User: The site on the HNHc domain sets hydrophobic side chains among charged and polar ones, across loops and helices. How can a binder cover the greasy parts while satisfying the polar groups around them? The starting design is an 80-residue minibinder.

Target: MRPRKGLRARTPLKRYTPLKKQGKKGAKYERELNRVRKQVRERDEDRCILCYQPYQEIHHIVPRSAGGTNDLDNLCCLCWECHHTRAHGSNAKEIQKVLQQLIRQKK

Starting binder: SEKEKIRRFALKIMLKLAKRIKARAEAEGGLSLAEEREIAKKILLEAREHYRRELGIEIPKAVLEKFLTELFGPPSPASQ

Computed backbone of the complex, before any changes:
């Protein structure tokens, strides 16, 4: 039995810092979103699904202000250029449709 | 048709991608125009295959060659 290094100190003490528990609802929300983000990255292979270059942001296909969710079906990887220039341009509805079709084809 | 609209959108994406590669090549330097053309061609062919596989959208290679020629010049004889 290899001995545990006591210096690794049951890190729980640092994780137990009370300051992190100010917003239990907020912390749970962030953990759930981060888990879905990891799934989005795996599905999209860390690539922008519009131009297939390395991604830089995870994009909500239907904006949260319009009722969009944090579900895997509503999130995708985009590079910075595709996120800012195409998502905010005059063809936002066309982009939303294309993104939805691309996500539907992927498992 | 809806498929034609998506194809035109994909072409816009690919042209913008080619322009971004050209702009980076100009900013970074260090490679010949022919070398930059081959890098851009590989990237555009990957994006073309992505749209074919995921949406069944066929973008003719000739269209990509037109983008490449307009931005980087004609193909090298050795690459044909």
């Amino acid at each position: 039995m290899r001995p545990r290094k006591g210096l690794r100190a049951r890190t729980p003490l640092k994780r137990y810092t009370p300051l992190k528990k100010q917003g239990k609802k907020g912390a749970k929300y962030e953990r759930e979103l981060n888990r879905v983000r990891k799934q989005v990255r795996e599905r999209d292979e860390d690539r922008c699904i519009l131009c297939y270059q390395p991604y830089q942001e995870i994009h909500h296909i239907v904006p949260r202000s319009a009722g969009g969710t944090n579900d895997l079906d509503n999130l995708c990887c985009l590079c910075w250029e595709c996120h800012h220039t195409r998502a905010h341009g005059s063809n936002a509805k066309e982009i939303q449709k294309v993104l939805q079709q691309l996500i539907r084809q992927k498992k | 048709s809806e498929k034609e609209k998506i194809r035109r959108f994909a072409l816009k994406i690919m042209l913008k991608l080619a322009k971004r590669i050209k702009a980076r090549a100009e900013a970074e330097g260090g490679l010949s125009l022919a070398e930059e053309r081959e890098i851009a061609k590989k990237i555009l062919l990957e994006a073309r295959e992505h749209y074919r596989r995921e949406l069944g959208i066929e973008i003719p290679k000739a269209v990509l060659e037109k983008f490449l020629t307009e931005l980087f010049g004609p193909p090298s004889p050795a690459s044909q």

Advisor: It approaches with two helices. The first lies against target residues including Leu50, Cys51 and Val98, while the second reaches Ile49, Tyr52 and Leu102. All structures and binding effects discussed here are computed rather than measured. Each candidate is compared with the current lead, initially this design.

User: What does I13F do?

Advisor: Binder Ile13, on the first helix, rests against target Cys51. The candidate ranks worse. It has no reliable pose, so it is only an inference that the ring is too bulky here.

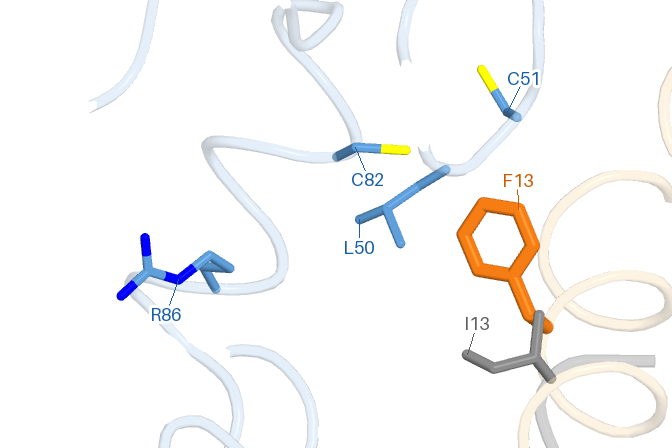
I13F, with the old side chain in gray, the new one in orange, and target Leu50, Cys51, Cys82 and Arg86 in blue. These views use one predicted model apiece and draw its polar contacts as dashes; the text goes by what most predictions agree on, which may be fewer bonds.

User: And I13D/K16W?

Advisor: This replaces the same isoleucine along with binder Lys16, which has no lasting target contact. The pair ranks far worse, and its placement is uncertain. Burying a carboxylate could be costly, but the tryptophan may also contribute.

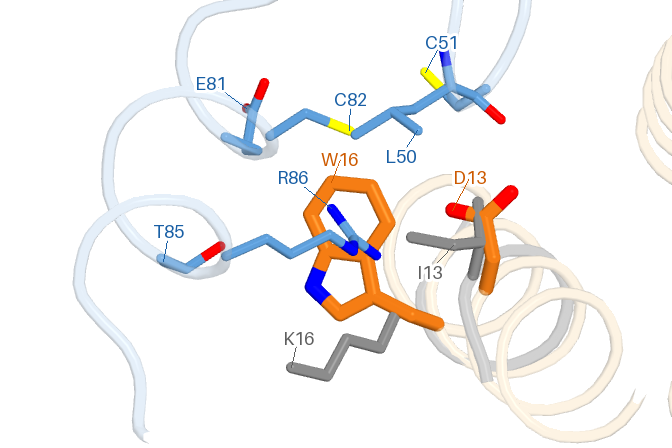
I13D/K16W laid onto the earlier design's pose, near target Leu50, Cys51, Thr85 and Arg86.

User: What about F9Y?

Advisor: Binder Phe9, on the first helix, sits against target Leu50, Ile95 and Val98. Predicted binding is about unchanged, so Phe9 stays. Tyrosine keeps those partners and adds target Arg86, while binder Glu54 gains a salt bridge to target Lys106. The hydroxyl seems tolerated without net benefit.

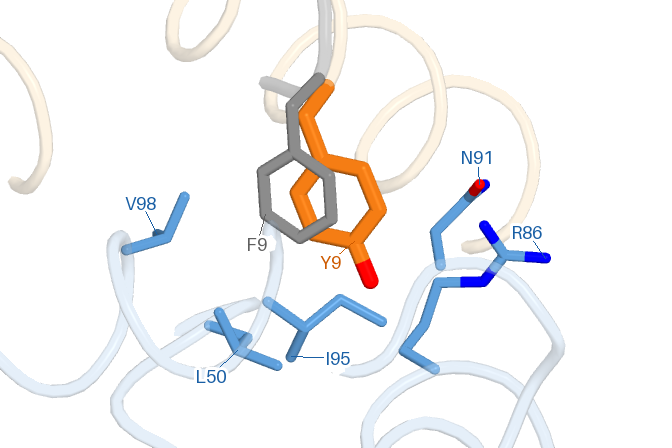
F9Y among target Leu50, Arg86, Ile95 and Val98.

User: And F9W?

Advisor: Tryptophan replaces the same ring on that hydrophobic patch, and is predicted to weaken binding. No dependable pose emerges, though the indole may be too large for a space that accepts phenylalanine and tyrosine.

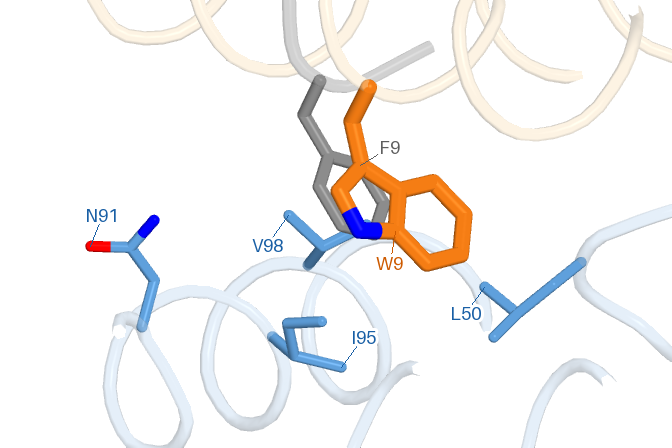
F9W with target Leu50, Asn91, Ile95 and Val98.

User: How does I43K fare?

Advisor: Binder Ile43, on the second helix, only grazes target Gln53. The swap ranks far better and gives the new lead. Lys43 lies against Gln53 and hydrogen-bonds to it, and binder Glu54 settles against target Lys106. A long hydrogen-bond donor probably suits the glutamine's amide better than a branched hydrocarbon does.

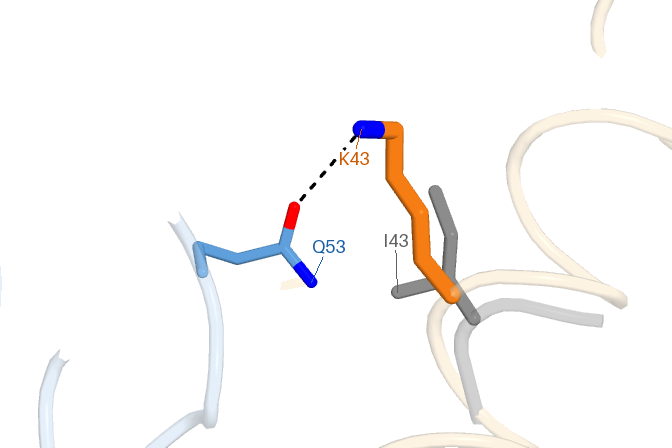
I43K beside target Gln53.

User: What happens with R20Q/Y51D?

Advisor: Binder Arg20, on the first helix, leans on target Glu81. Binder Tyr51, on the second, contacts target Leu50 and hydrogen-bonds to its backbone. Together the swaps are expected to reduce affinity sharply. No trustworthy pose is available; losing the ring's cover over Leu50 is a plausible cause, but neither swap is isolated.

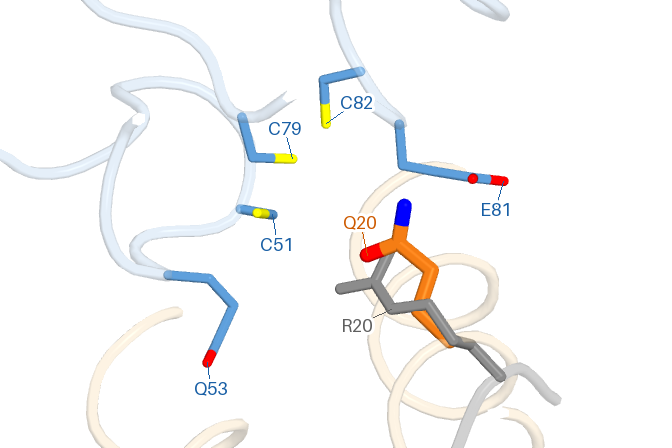
R20Q near target Gln53, Cys79, Glu81 and Cys82.

User: And L17F?

Advisor: Binder Leu17, on the first helix, touches target Gln53. This candidate ranks far worse. Phenylalanine still meets Gln53, but binder Lys43 loses its hydrogen bond there. Among other shifts, binder Glu54 leaves target Lys106 and nears the like-charged target Glu45. The ring may crowd Gln53 and unsettle the second helix.

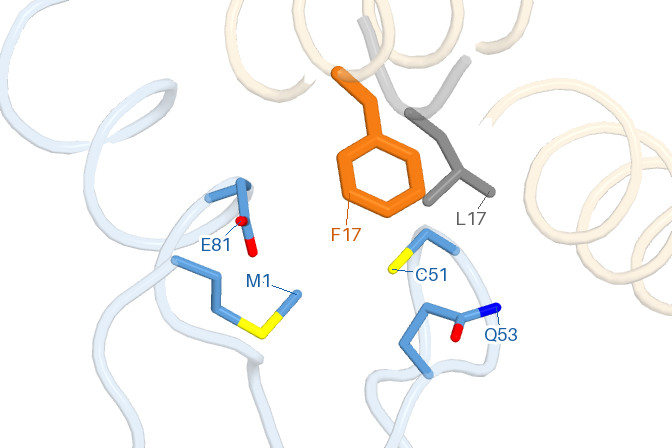
L17F with target Cys51, Gln53 and Glu81.

User: What does I6V change?

Advisor: Binder Ile6, early in the first helix, rests on target Val98. The candidate ranks level with the current lead and is not kept. Valine holds the same contact, suggesting that the extra methyl group matters little.

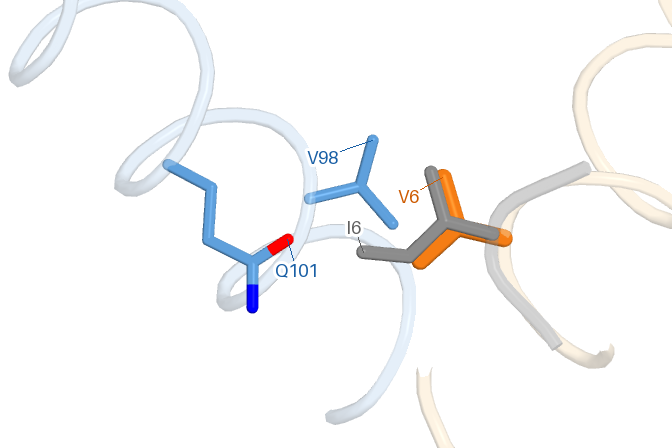
I6V beside target Val98 and Gln101.

User: What about E54P?

Advisor: Binder Glu54, on the second helix, lies against target Lys106 and forms a salt bridge with it. Proline is predicted to weaken binding greatly. It merely brushes target Gln105, although binder Ile13 and Lys16 now reach target Thr85. Besides losing the charge pair, proline lacks a backbone NH and probably distorts the helix.

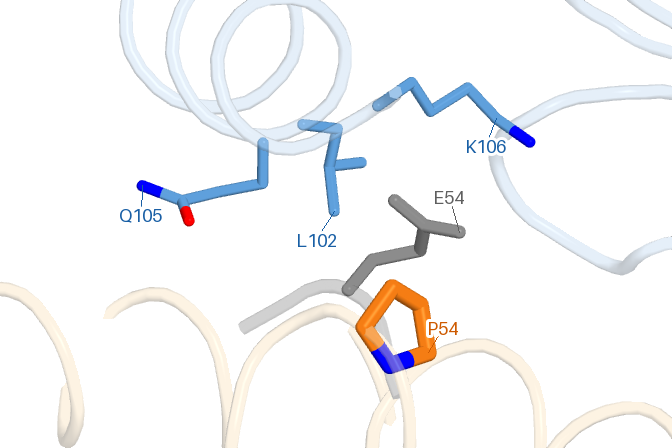
E54P near target Leu102, Gln105 and Lys106.

User: And L17Y/L55Q?

Advisor: Binder Leu17 touches target Gln53, and binder Leu55, on the second helix, meets target Gln101 and Leu102. The pair ranks far worse. Tyr17 hydrogen-bonds to Gln53 and Gln55 to the Leu102 backbone, but binder Lys43 and His50 lose their hydrogen bonds to the target. The new bonds may displace more useful ones, with each swap's share unknown.

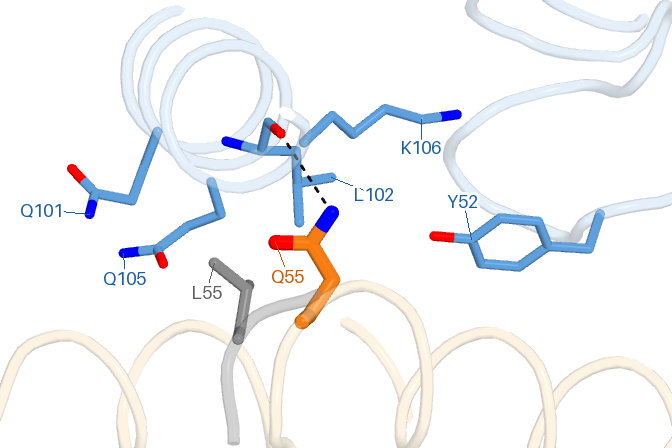
L55Q with target Gln101, Leu102, Gln105 and Lys106.

User: How does R20E do?

Advisor: This reverses the charge of binder Arg20, which lies against target Glu81. It is expected to reduce affinity. Glu20 still touches Glu81, so repulsion between the carboxylates is the likely reason.

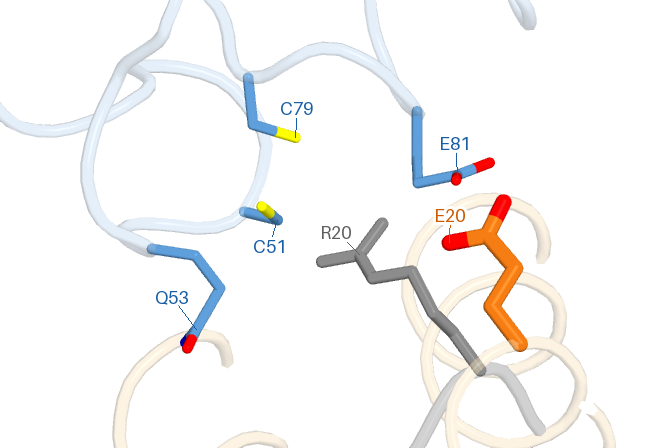
R20E near target Gln53, Cys79 and Glu81.

User: What about K5E/E54N?

Advisor: Binder Lys5, on the first helix, hardly reaches target Glu94, while binder Glu54 pairs with target Lys106. The candidate ranks better and becomes the current lead. Both new residues make only glancing contacts, Glu5 with target Lys97 and Gln101, and Asn54 with target Glu45, Gln105 and Lys106. Binder Glu2 gains a salt bridge to target Arg104, while binder Glu46 loses one to target Arg47. An acidic start to the first helix may suit the nearby basic residues, but neither swap can take the credit alone.

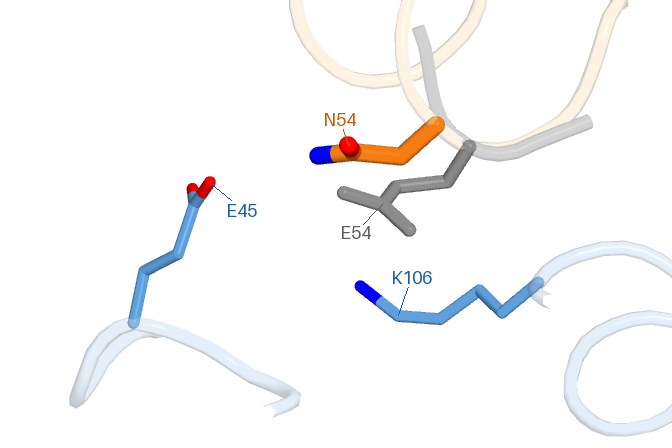
E54N, with the old binder laid onto the new pose, near target Glu45 and Lys106.

User: And K16S/R53H?

Advisor: Binder Lys16 skims target Thr85. Binder Arg53, on the second helix, forms a salt bridge with target Glu45 and a hydrogen bond with target Tyr52. Expected affinity hardly moves, and the lead stands. Ser16 grazes target Arg86 and His53 has no persistent partner. The arginine's bonds may be worth little because water competes for them.

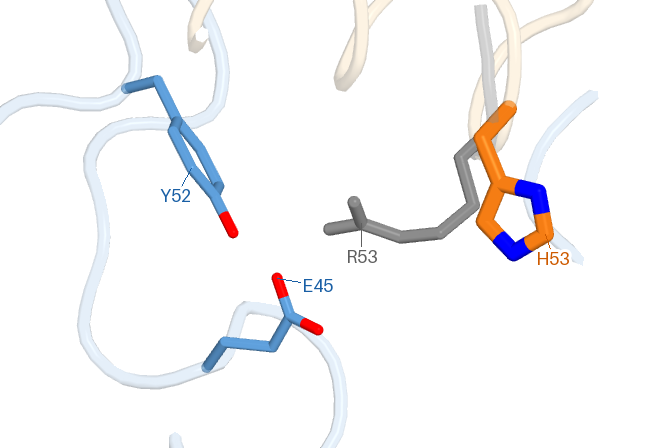
R53H beside target Glu45 and Tyr52.

User: What does L55F do?

Advisor: In the current lead, binder Leu55 contacts target Leu102 and Lys106. The swap is predicted to strengthen binding and is carried forward. Phe55 keeps both and adds target Ile49 and Gln105. Binder Tyr51 now reaches Leu102, and binder Glu2 and Glu5 hydrogen-bond to target Gln105 and Gln101, respectively. The ring probably fills space that leucine leaves open between the target's loop and helix.

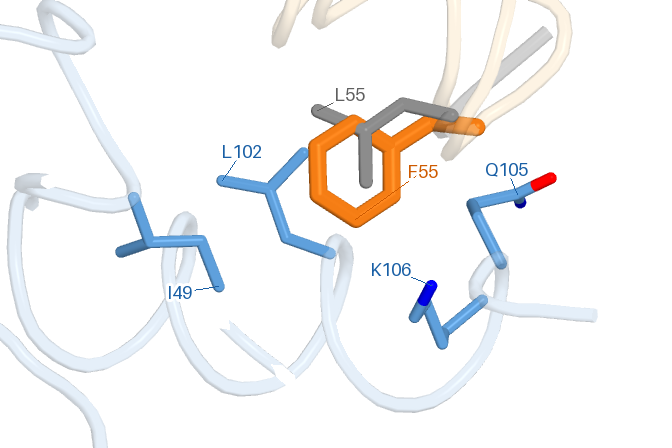
L55F among target Ile49, Leu102, Gln105 and Lys106.

User: And E2S?

Advisor: Binder Glu2 touches target Gln101, pairs with target Arg104 and hydrogen-bonds to target Gln105. The ranking is about the same, so Glu2 remains. Serine scarcely reaches the glutamines, and binder Glu5 loses its bond to Gln101. These interactions near the chain's end appear dispensable.

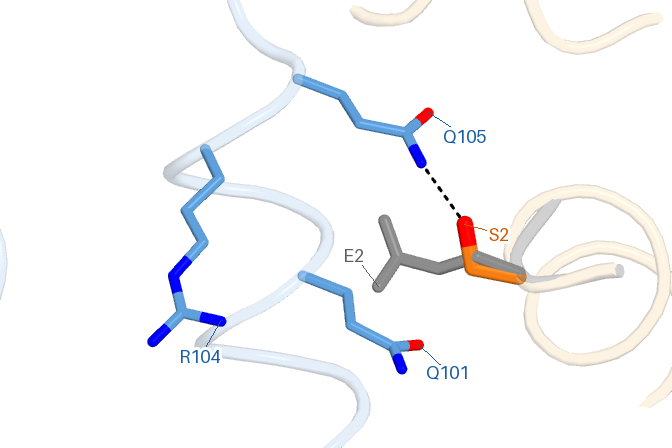
E2S near target Gln101, Arg104 and Gln105.

User: How about I13T?

Advisor: Binder Ile13 now nestles against target Leu50, Cys51 and Cys82. Predicted binding holds steady, and the swap is not adopted. Threonine keeps Leu50 and Cys51 and hydrogen-bonds to target Arg86, while binder Glu5 loses its bond to target Gln101. Compact, branched and uncharged, threonine probably mimics isoleucine better than phenylalanine or aspartate can.

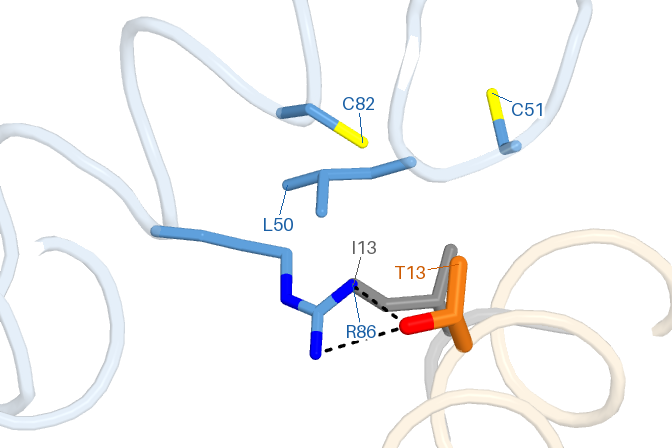
I13T with target Leu50, Cys51, Cys82 and Arg86.

User: What happens with E5N/F55E?

Advisor: Binder Glu5 bonds with target Lys97 and Gln101, and binder Phe55 sits among target Ile49, Leu102, Gln105 and Lys106. A large drop in affinity is expected. Asn5 has no steady contact, Glu55 keeps only Leu102, and binder Arg20 loses a salt bridge to target Glu81. Putting charge on a hydrophobic patch is a likely cost, though losing Glu5 may matter too.

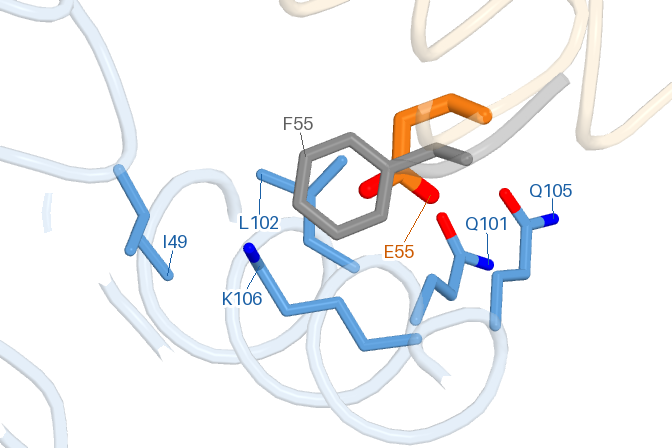
F55E among target Ile49, Leu102, Gln105 and Lys106.

User: And A47L?

Advisor: Binder Ala47, on the second helix, lightly touches target Cys51 and Tyr52. The candidate ranks alongside the current lead, which stays. Leucine makes fuller contact with Cys51, but binder Ile13 loses target Cys82 and binder Tyr51 loses target Leu102, so gains and losses may cancel.

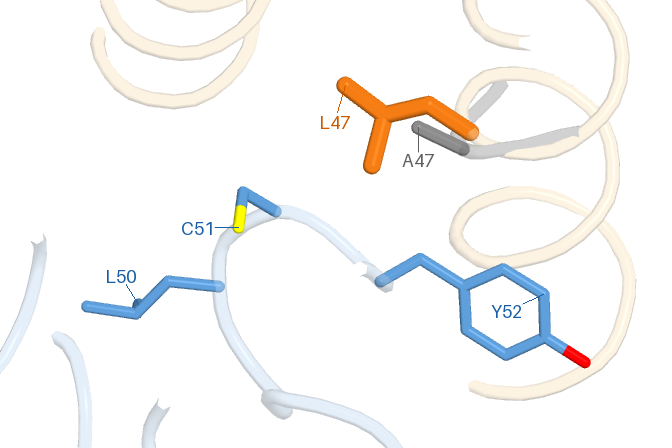
A47L beside target Leu50, Cys51 and Tyr52.

User: What about Y51Q?

Advisor: Binder Tyr51 lies against target Leu50 and Leu102 and hydrogen-bonds to the Leu50 backbone. Glutamine is predicted to weaken binding greatly. It retains the hydrogen bond but loses the packing on both leucines, and binder Glu2, Lys3 and Glu5 also lose contacts. This suggests that the bond cannot stand in for the ring.

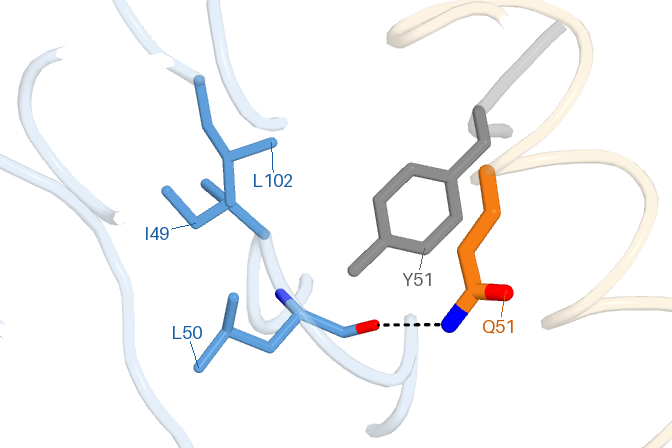
Y51Q with target Ile49, Leu50 and Leu102.

User: Which design is best overall?

Advisor: The one carrying K5E/I43K/E54N/L55F, which ranks far better than the start and has a confidently predicted interface.

Its sequence: SEKEEIRRFALKIMLKLAKRIKARAEAEGGLSLAEEREIAKKKLLEAREHYRRNFGIEIPKAVLEKFLTELFGPPSPASQ

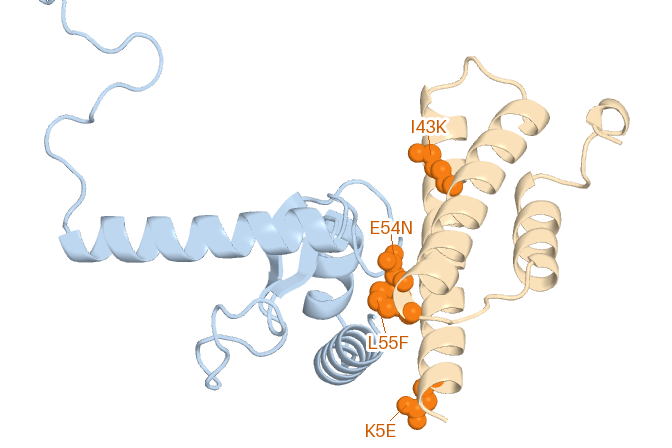
The final complex, with the target in pale blue, the binder in pale orange, and side chains that differ from the start as orange spheres.

User: So what does this target want from a binder?

Advisor: The predictions favor a hydrophobic core of well-sized side chains. Binder Tyr51 and Phe55 supply aromatic rings over target Ile49, Leu50 and Leu102, while binder His50 and Tyr51 hydrogen-bond to the target loop's backbone. Binder position 9 takes phenylalanine or tyrosine against target Leu50, Ile95 and Val98, and position 13 suits isoleucine or threonine beside target Cys51.

Around that core, they favor binder Lys43 bonding to target Gln53, with binder Leu17 alongside, and binder Arg20 facing target Glu81. Binder Glu5 and Asn54 are favored as a pair. Binder positions 2, 6 and 47 tolerate the swaps tried, as do 16 and 53 when changed to serine and histidine together.

The predictions argue against tryptophan at binder position 9, phenylalanine at 13 or 17, glutamate at 20, loss of the ring at 51 and proline at 54. Aspartate at 13, tyrosine at 17 and polar residues at 55 also look unfavorable, though that evidence comes only from paired swaps.